The surface covered by this binder is mostly helical, with nonpolar side chains lying among charged ones and a loop alongside. It belongs to a STAS/SEC14 domain-containing protein from a Candidatus Thermofonsia Clade 1 bacterium.

Target sequence: MPISLDPHVAQKILFQRYVAPVNPEEDMLAAVQAIRDFAQQVQGNFFVISDARQFPVTFDVLVEALDLVRRQLVGVPVRFVVIGTDEMIRLAAEAIAQRQYGGFEAGKVFATDQEAFAYCLAELQKTA

The starting design is a helical minibinder of 89 residues: NSKLEIKKDIYIAVAGRGGSDNKEDRDLAAKLVEKMGSDKEVIEVVIKNADELVKDPKRRKRFLEIAKRLAKSSPDKDELIKEIDEAIN

Backbone model:
């Protein structure tokens, strides 16, 4: 399976890793479905960490990703965290905050798993 | 279609960074433009909406310069560059 899922229900963190070779359409649909499924298992705001280091995100892929978020994740109390260093990933994380995509906070982008998890855990302590 | 509106929003956001007084924003915009390609339909949307979406003339000129960089990779570059230069002036 090209997307790896690691749900942390008690901590309200869904970890997803895109594993090469990536099929953008199938793998992004699976990622979005996993977010919707996780939303049914937790209450309130939760984080998804999407590891996109192996995902060659193109402009067309970014457009598809935003379309999926707008169509399938509006109203879901998910906060986005992305692992990646590509400039297109940074654009994606910032674009998600535009109102037409559901009014999400701008996604945070980190280079490593450790940074991403540390951020999520610190943020959840603030709201505990 | 809905995907065209998404492309328009992204181009406008990238071009807005290209029109910024902040050099880091302009550098990021330049890198992103290199990855976005030269879709004529989207470039024309950017040109047609520049006056409405970017009111500050200095930022608008910078915005349209980003569109011109995209147009240079297009098979329609001569037409697009002429249209952009007319919009700048």
């Amino acid at each position: 399976m090209p997307i790896s899922l690691d749900p942390h229900v008690a901590q309200k963190i869904l970890f997803q890793r895109y594993v090469a070779p990536v099929n953008p359409e199938e793998d992004m649909l699976a990622a979005v479905q996993a977010i919707r499924d996780f939303a049914q298992q937790v209450q309130g705001n939760f984080f998804v960490i999407s590891d996109a280091r192996q995902f060659p995100v193109t402009f067309d892929v970014l457009v598809e990703a935003l379309d999926l978020v707008r169509r399938q994740l509006v109203g879901v109390p998910v906060r986005f965290v992305v692992i990646g260093t590509d400039e297109m990933i940074r654009l994606a994380a910032e674009a998600i905050a535009q109102r037409q995509y559901g009014g999400f906070e701008a996604g945070k982008v980190f280079a490593t798993d450790q940074e991403a998890f540390a951020y999520c855990l610190a943020e959840l302590q603030k709201t505990a | 279609n809905s995907k065209l509106e998404i492309k328009k929003d992204i181009y406008i956001a990238v071009a807005g960074r290209g029109g910024s007084d902040n050099k880091e924003d302009r550098d990021l915009a330049a890198k992103l433009v290199e990855k976005m390609g030269s879709d004529k339909e989207v470039i024309e949307v950017v040109i047609k909406n520049a006056d409405e979406l970017v009111k500050d003339p200095k930022r608008r000129k910078r915005f349209l310069e980003i569109a011109k960089r995209l147009a240079k990779s297009s098979p329609d570059k001569d037409e697009l560059i002429k249209e952009i230069d007319e919009a700048i002036n």

Nothing here is measured experimentally; every structure and binding effect is a computational prediction. Each mutant is made from, and compared with, the current lead, meaning the best design so far. Changes are always in the binder, and residues belong to the binder unless identified as the target's.

## Mutant 1

Q: In the first helix, Ile10 rests against target Phe59, Leu62 and Leu66, while Gly16 has no steady partner. Should I expect p.Ile10Leu/p.Gly16Asn to boost binding?

A: Yes, a boost is predicted, and this becomes the current lead. Leu10 keeps those contacts and adds target Leu91; Asn16 makes no lasting contact. Leucine may fit this nonpolar patch better, though asparagine could also steady the helix relative to glycine.

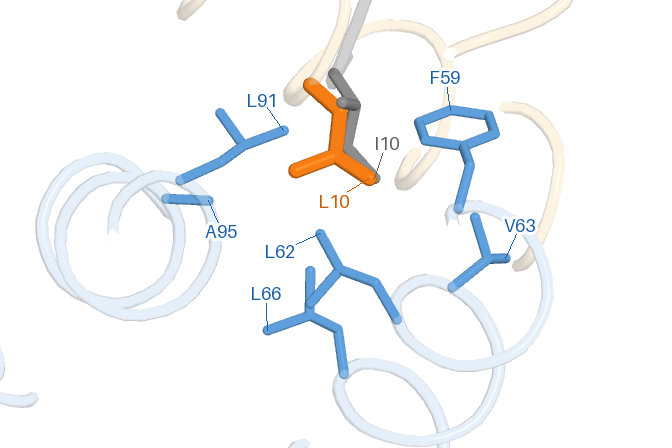
The p.Ile10Leu change near target Phe59, Leu62, Leu66 and Leu91, with the old side chain gray, the new one orange and target residues blue. Only one of the repeated predictions is pictured each time, with dashes for its possible hydrogen bonds; some don't hold up in repeat predictions, and the text doesn't count them.

## Mutant 2

Q: In the second helix, Leu32 touches target Glu87, Met88 and Leu91. Lys35 forms salt bridges with target Asp86 and Glu87 and touches Met88. Would swapping in p.Leu32Val/p.Lys35Leu be an upgrade for binding?

A: No, a large predicted downgrade. The shorter Val32 misses target Leu91, and uncharged Leu35 keeps only Met88. Either loss could be responsible.

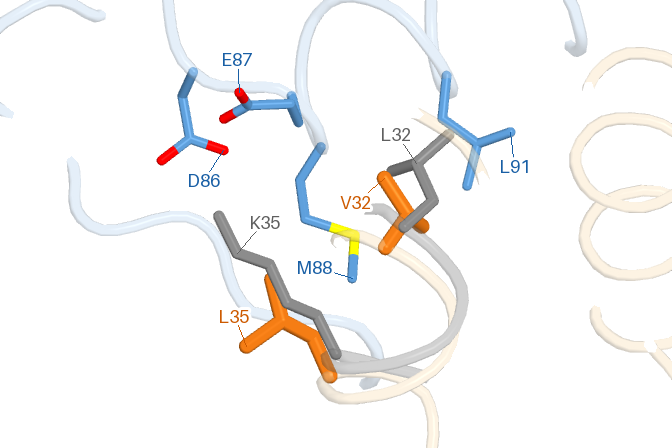
The p.Leu32Val/p.Lys35Leu changes beside target Asp86, Glu87, Met88 and Leu91.

## Mutant 3

Q: Glu5 pairs with target Arg70, and Ile6 lies against target Val63, Leu66 and Asp67. Is binding gained or reduced with p.Glu5Gln/p.Ile6Tyr?

A: Sharply reduced, by prediction. Tyr6 adds target Arg70 and Tyr101 and hydrogen-bonds to Asp67, but Gln5 loses the salt bridge. That loss, or awkward accommodation of the ring, may outweigh the extra contacts.

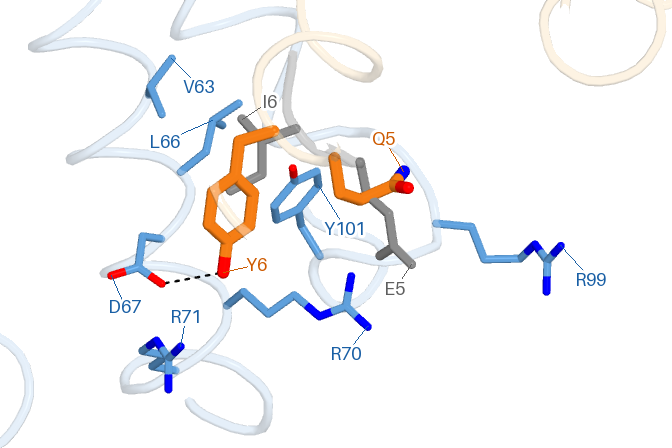
The p.Glu5Gln/p.Ile6Tyr changes with target Val63, Leu66, Asp67, Arg70 and Tyr101.

## Mutant 4

Q: Lys31 and Leu32 both touch target Glu87, with Leu32 also reaching Met88 and Leu91. Does p.Lys31Asp/p.Leu32Lys leave binding unchanged?

A: No, predicted binding drops steeply. The model cannot place the binder reliably, so the new contacts are unknown. Plausibly, Asp31 repels target Glu87, and the charged Lys32 suits its nonpolar surroundings poorly.

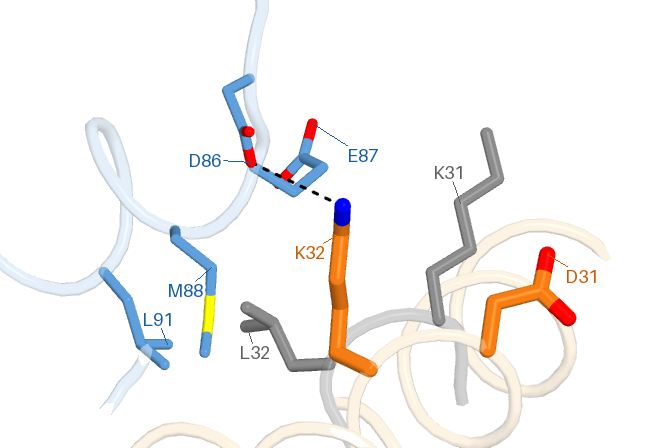
The p.Lys31Asp/p.Leu32Lys changes near target Glu87, Met88 and Leu91.

## Mutant 5

Q: Leu10 contacts target Phe59, Leu62, Leu66 and Leu91, while Leu28 leans on target Glu87. Can p.Leu10Val/p.Leu28Arg be regarded as beneficial for engaging the target?

A: No, it is predicted to be detrimental. Val10 loses target Leu66. Arg28 still touches target Glu87 but comes close to the positive Arg90, and Lys35 loses its bridge to Glu87. Looser packing and charge repulsion may both contribute.

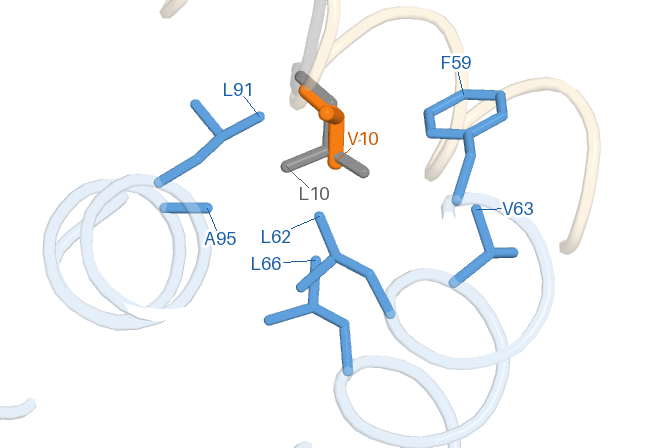
The p.Leu10Val change among target Phe59, Leu62, Leu66 and Leu91.

## Mutant 6

Q: Lys3 touches target Val63 and pairs with Glu64; Leu10 occupies the patch around target Phe59. Should I expect p.Lys3Arg/p.Leu10Ile to boost binding?

A: No, expect a decline. Arg3 keeps target Val63 but loses the salt bridge. Ile10 touches the same residues as leucine, including target Leu91, so any advantage for leucine probably lies in its shape.

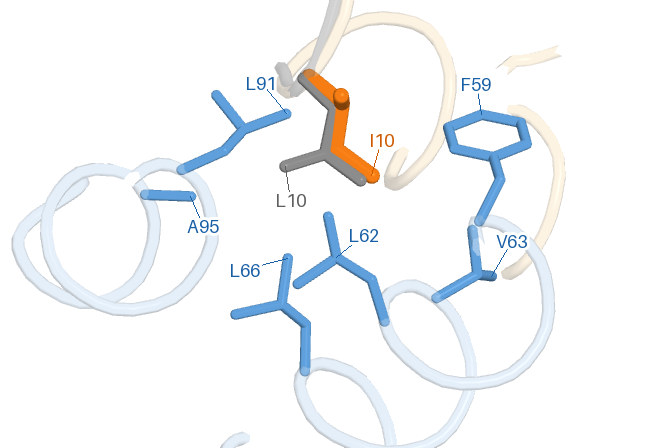
The p.Leu10Ile change among target Phe59, Leu62, Leu66 and Leu91.

## Mutant 7

Q: Ile6 meets target Val63, Leu66 and Asp67, Tyr11 meets target Phe59, and Lys35 meets target Asp86, Glu87 and Met88. Suppose someone swapped in p.Ile6Phe/p.Tyr11Leu/p.Lys35Met. Would that be an upgrade?

A: No, a major downgrade is predicted, with no dependable binding arrangement. Added bulk at 6, a missing ring at 11 and lost charge at 35 are all possible causes.

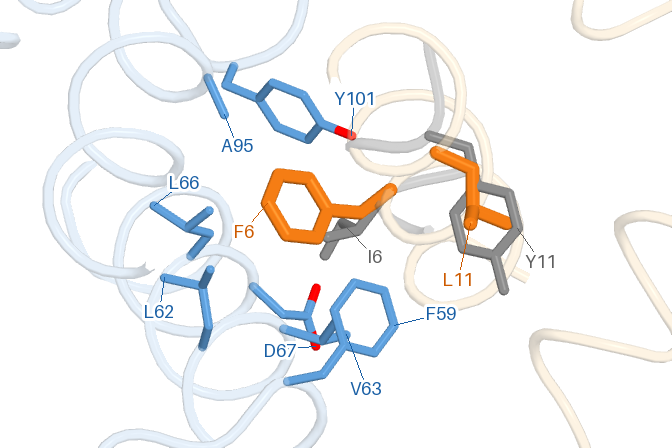
The p.Ile6Phe/p.Tyr11Leu changes near target Phe59, Val63, Leu66 and Asp67.

## Mutant 8

Q: Lys7 lies across target Phe59 and Val63, and Lys35 bridges to target Asp86 and Glu87. Is binding gained or reduced with p.Lys7Ala/p.Lys35Met?

A: Greatly reduced in the model, which leaves the binder's placement uncertain. Alanine lacks lysine's long carbon chain for packing, and methionine cannot form salt bridges; either could matter.

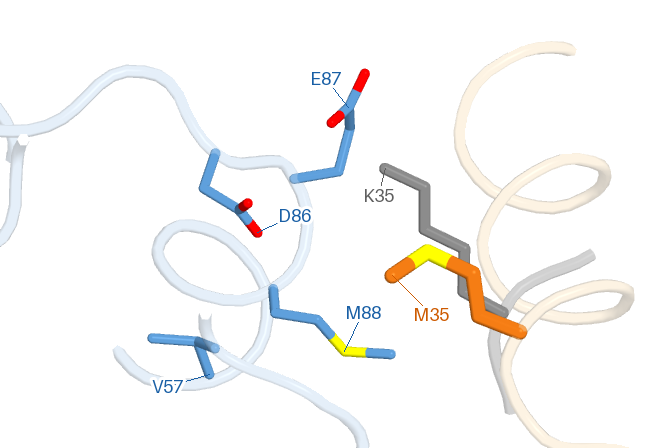
The p.Lys35Met change with target Val57, Asp86, Glu87 and Met88.

## Mutant 9

Q: Ile6 and Lys7 share target Val63, with Ile6 also touching Leu66 and Asp67, and Lys7 touching Phe59. Does p.Ile6Met/p.Lys7His leave binding unchanged?

A: No, computed binding falls heavily, and no trustworthy complex emerges. Both mutants replacing Lys7 fare badly, hinting that its flexible chain is useful, though each carries another change.

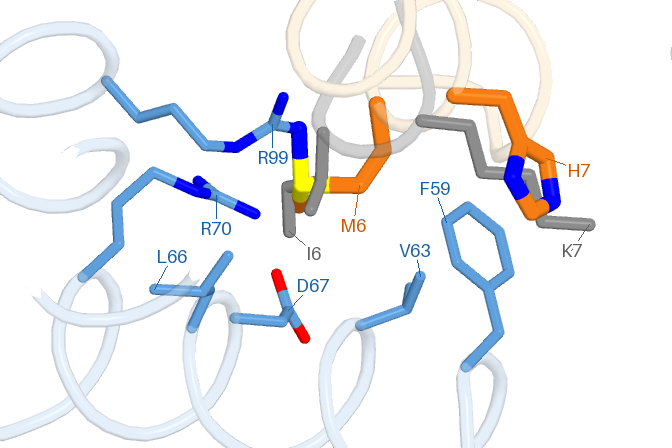
The p.Ile6Met/p.Lys7His changes beside target Phe59, Val63, Leu66 and Asp67.

## Mutant 10

Q: Asp9 grazes target Tyr101, Lys35 pairs with target Asp86 and Glu87, and Met36 touches target Phe59. Can p.Asp9Phe/p.Lys35Arg/p.Met36Trp be regarded as beneficial for binding?

A: No, the prediction is detrimental. Phe9 reaches target Ala95 and Gln98, and Trp36 stays on Phe59. Arg35 keeps target Asp86 and Met88 and hydrogen-bonds to the Val57 backbone, but loses Glu87. Glu5 also loses its bridge to target Arg70. The new contacts apparently fail to repay these losses.

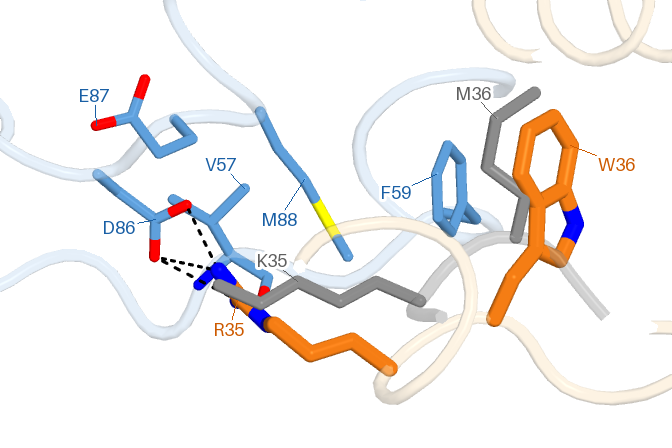
The p.Lys35Arg/p.Met36Trp changes with target Val57, Phe59, Asp86, Glu87 and Met88.

## Mutant 11

Q: Arg17 forms a salt bridge with target Glu94, and Met36 sits against target Phe59. Should I expect p.Arg17Leu/p.Met36Ile to boost binding?

A: Yes, a boost is likely by prediction, and this becomes the current lead. Leu17 lies against target Glu94, Ile36 keeps Phe59, and Leu28 gains target Arg90. Exposed salt bridges often contribute little, so nonpolar packing may compensate, but neither change can be credited alone.

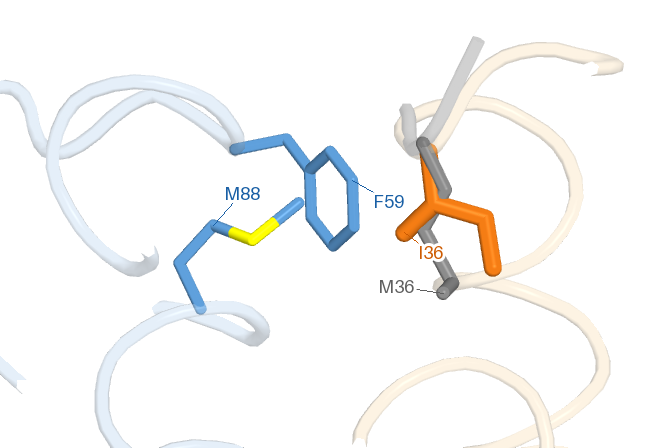
The p.Met36Ile change beside target Phe59 and Met88.

## Mutant 12

Q: Ile6 now contacts target Val63, Leu66, Asp67, Arg70 and Tyr101; Asp25, in the second helix, has no steady partner. Would swapping in p.Ile6Arg/p.Asp25Leu be an upgrade for binding?

A: No, a predicted downgrade. Arg6 bridges to target Glu64 and keeps only Asp67 of the old contacts, while Leu25 reaches target Glu94. Lys3 and Lys7 lose target Val63 and Phe59 respectively, suggesting a cost in packing along the first helix.

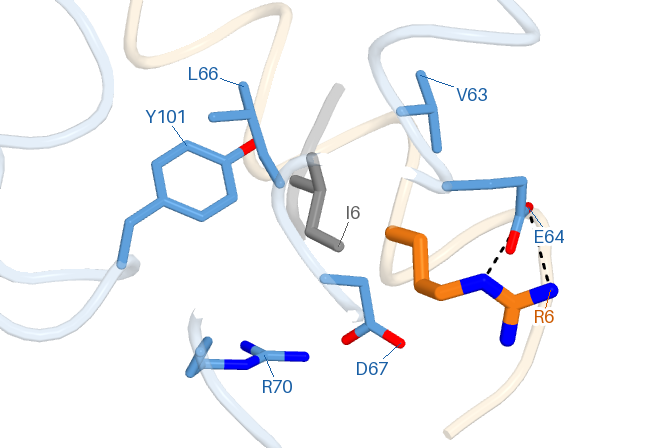
The p.Ile6Arg change with target Val63, Glu64, Leu66, Asp67, Arg70 and Tyr101.

## Mutant 13

Q: Asp25 makes no lasting contact with the target. Is binding gained or reduced with p.Asp25Leu alone?

A: Strongly reduced, according to the prediction. Leu25 finds no steady partner either, although Lys31 gains a salt bridge to target Glu87. The contacts do not explain the drop.

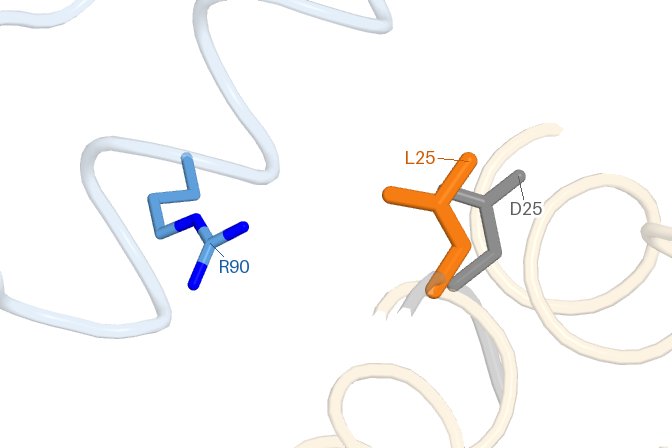
The p.Asp25Leu change with target Arg90.

## Mutant 14

Q: Ile6 spans the area around target Leu66, Val14 touches target Leu91, and Asp25 has no regular contact. Does p.Ile6Arg/p.Val14Leu/p.Asp25Leu leave binding unchanged?

A: No, modelled binding goes down. Arg6 again pairs with target Glu64 and Leu25 reaches Glu94, but Leu14 only skims Leu91. Lys3 loses target Val63 and Glu64, and Lys7 loses Phe59. Poorer first-helix packing is a plausible cause.

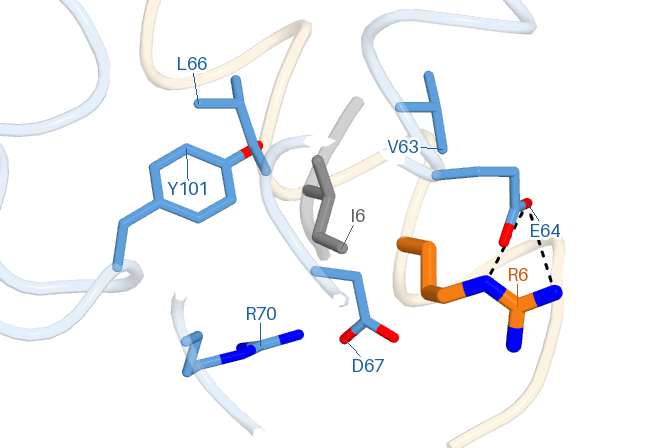
The p.Ile6Arg change near target Val63, Glu64, Leu66 and Asp67.

## Mutant 15

Q: Val14 rests on target Leu91 and Leu17 on target Glu94. Can p.Val14Ala/p.Leu17Met be regarded as beneficial for engaging the target?

A: No, it is computed to be detrimental. Met17 touches both target residues, but Ala14 hardly reaches Leu91. Alanine may leave a gap that methionine cannot make up for.

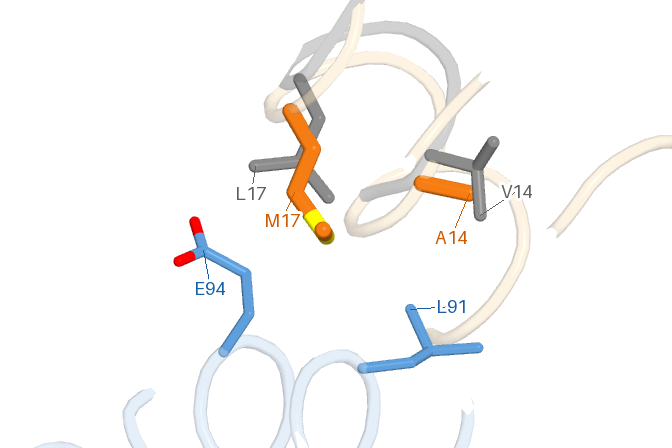
The p.Val14Ala/p.Leu17Met changes beside target Leu91 and Glu94.

## Mutant 16

Q: Val14 contacts target Leu91. Should I expect p.Val14Leu alone to boost binding?

A: No, expect a decline. Although larger, Leu14 merely brushes target Leu91. Ala13 gains target Glu94 and Ala95 while Ile6 loses Tyr101, suggesting that the helix shifts. With both alanine and leucine making poorer contact, valine's compact, branched shape seems to suit this spot.

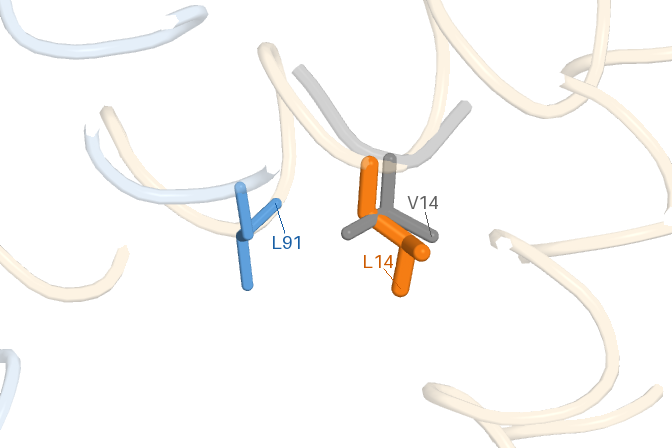
The p.Val14Leu change beside target Leu91.

## Mutant 17

Q: Ile6 touches target Val63, Leu66, Asp67, Arg70 and Tyr101. Ala15 and the fourth helix's Ile66 have no steady target contacts. Suppose someone swapped in p.Ile6Arg/p.Ala15Leu/p.Ile66Met. Would that be an upgrade?

A: Yes, a predicted upgrade, and it becomes the current lead. Arg6 retains target Leu66, Asp67 and Tyr101 and hydrogen-bonds to Tyr101, despite lying near the like-charged Arg70. Leu15 and Met66 make no steady contact with the target. They may adjust the binder's own packing so that arginine sits differently than before, but their effects are not separated.

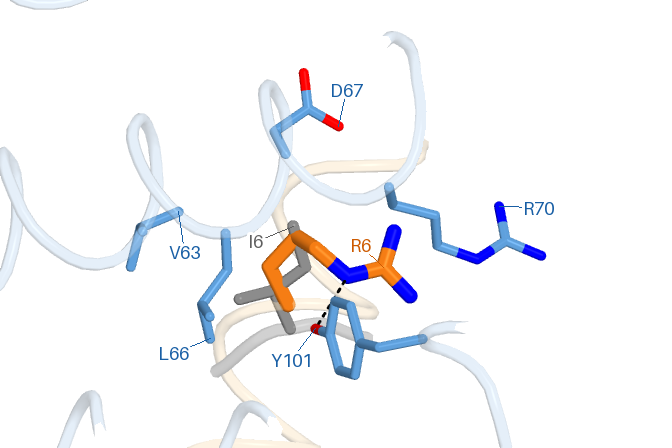
The p.Ile6Arg change with target Val63, Leu66, Asp67, Arg70 and Tyr101.

## Mutant 18

Q: In this lead, Asp25 still lacks a steady partner. Is binding gained or reduced with p.Asp25Leu?

A: Gained, by prediction, and this becomes the current lead. Leu25 settles against target Glu94. Arg6 leaves target Leu66 and Arg70 to pair with Glu64, Asp9 pairs with target Arg70, and Asn1 hydrogen-bonds to target Asp67. Better charge pairing may help. The same change fares far worse in mutant 13, so its value evidently depends on the residues at 6, 15 or 66.

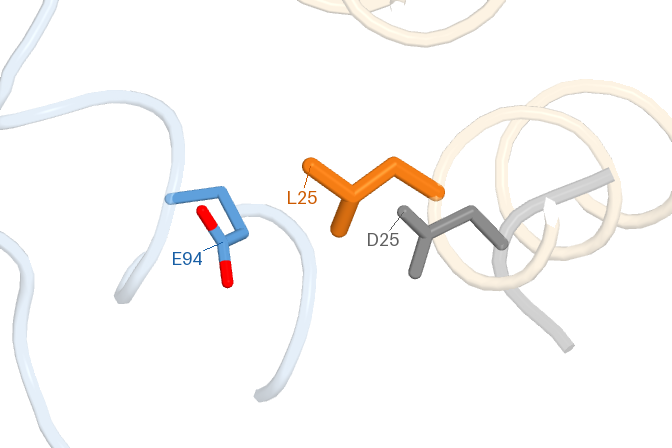
The p.Asp25Leu change beside target Glu94.

## Mutant 19

Q: Lys48, in the third helix, has no steady contact with the target. Does p.Lys48Glu leave binding unchanged?

A: Yes, predicted binding is essentially unchanged, and the current lead stays. Glu48 also makes no lasting contact, so the charge reversal is probably too remote to matter.

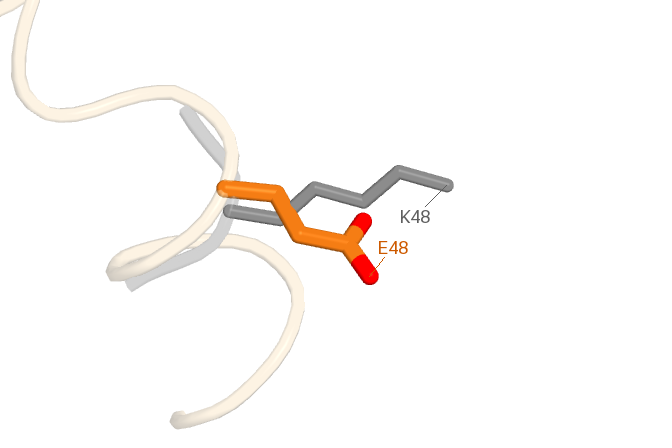
The p.Lys48Glu change, with no target residue near enough to be drawn.

## The resulting design

The best design overall is mutant 18, carrying p.Ile6Arg/p.Ile10Leu/p.Ala15Leu/p.Gly16Asn/p.Arg17Leu/p.Asp25Leu/p.Met36Ile/p.Ile66Met. It is predicted to bind far better than the starting design, with a confidently modelled interface.

Final sequence: NSKLERKKDLYIAVLNLGGSDNKELRDLAAKLVEKIGSDKEVIEVVIKNADELVKDPKRRKRFLEMAKRLAKSSPDKDELIKEIDEAIN

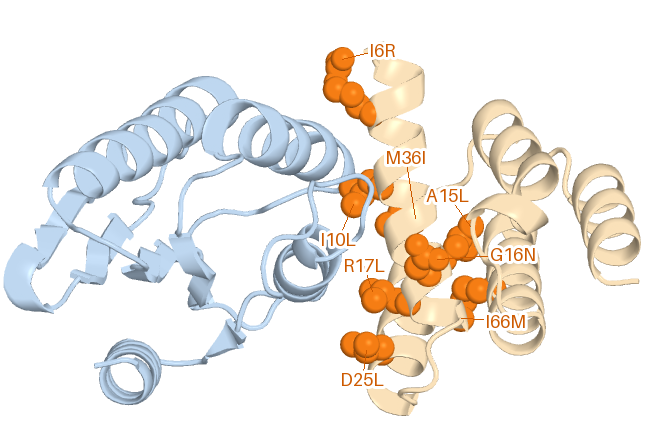
The whole final complex, with the target pale blue, the binder pale orange and side chains that differ from the start as orange spheres.

## What this target wants

The predictions favor a closely fitted nonpolar center. Leu10 covers target Phe59, Leu62, Val63 and Leu91, Tyr11 and Ile36 meet Phe59, and Val14 and Leu32 meet Leu91. Valine is preferred to leucine at 14. Nearby, Leu17 and Leu25 lie against target Glu94, and Leu28 against target Glu87 and Arg90.

Around that center, they favor complementary polar groups: Lys31 and Lys35 by target Glu87, Arg6 by target Glu64 and Asp67, Asp9 by target Arg70, and Asn16 by target Gln98. Arg6 and Leu25 come out ahead only in designs also carrying Leu15 and Met66.

The predictions disfavor mutants with rings at 6, smaller side chains at 10, 14 or 32, a charge at 32, or replacements for Lys7 or Lys35. The same goes for an acid facing target Glu87 or a base near target Arg90. Most of these warnings rest on combined changes, so they are best treated as leanings that may shift with the surrounding sequence.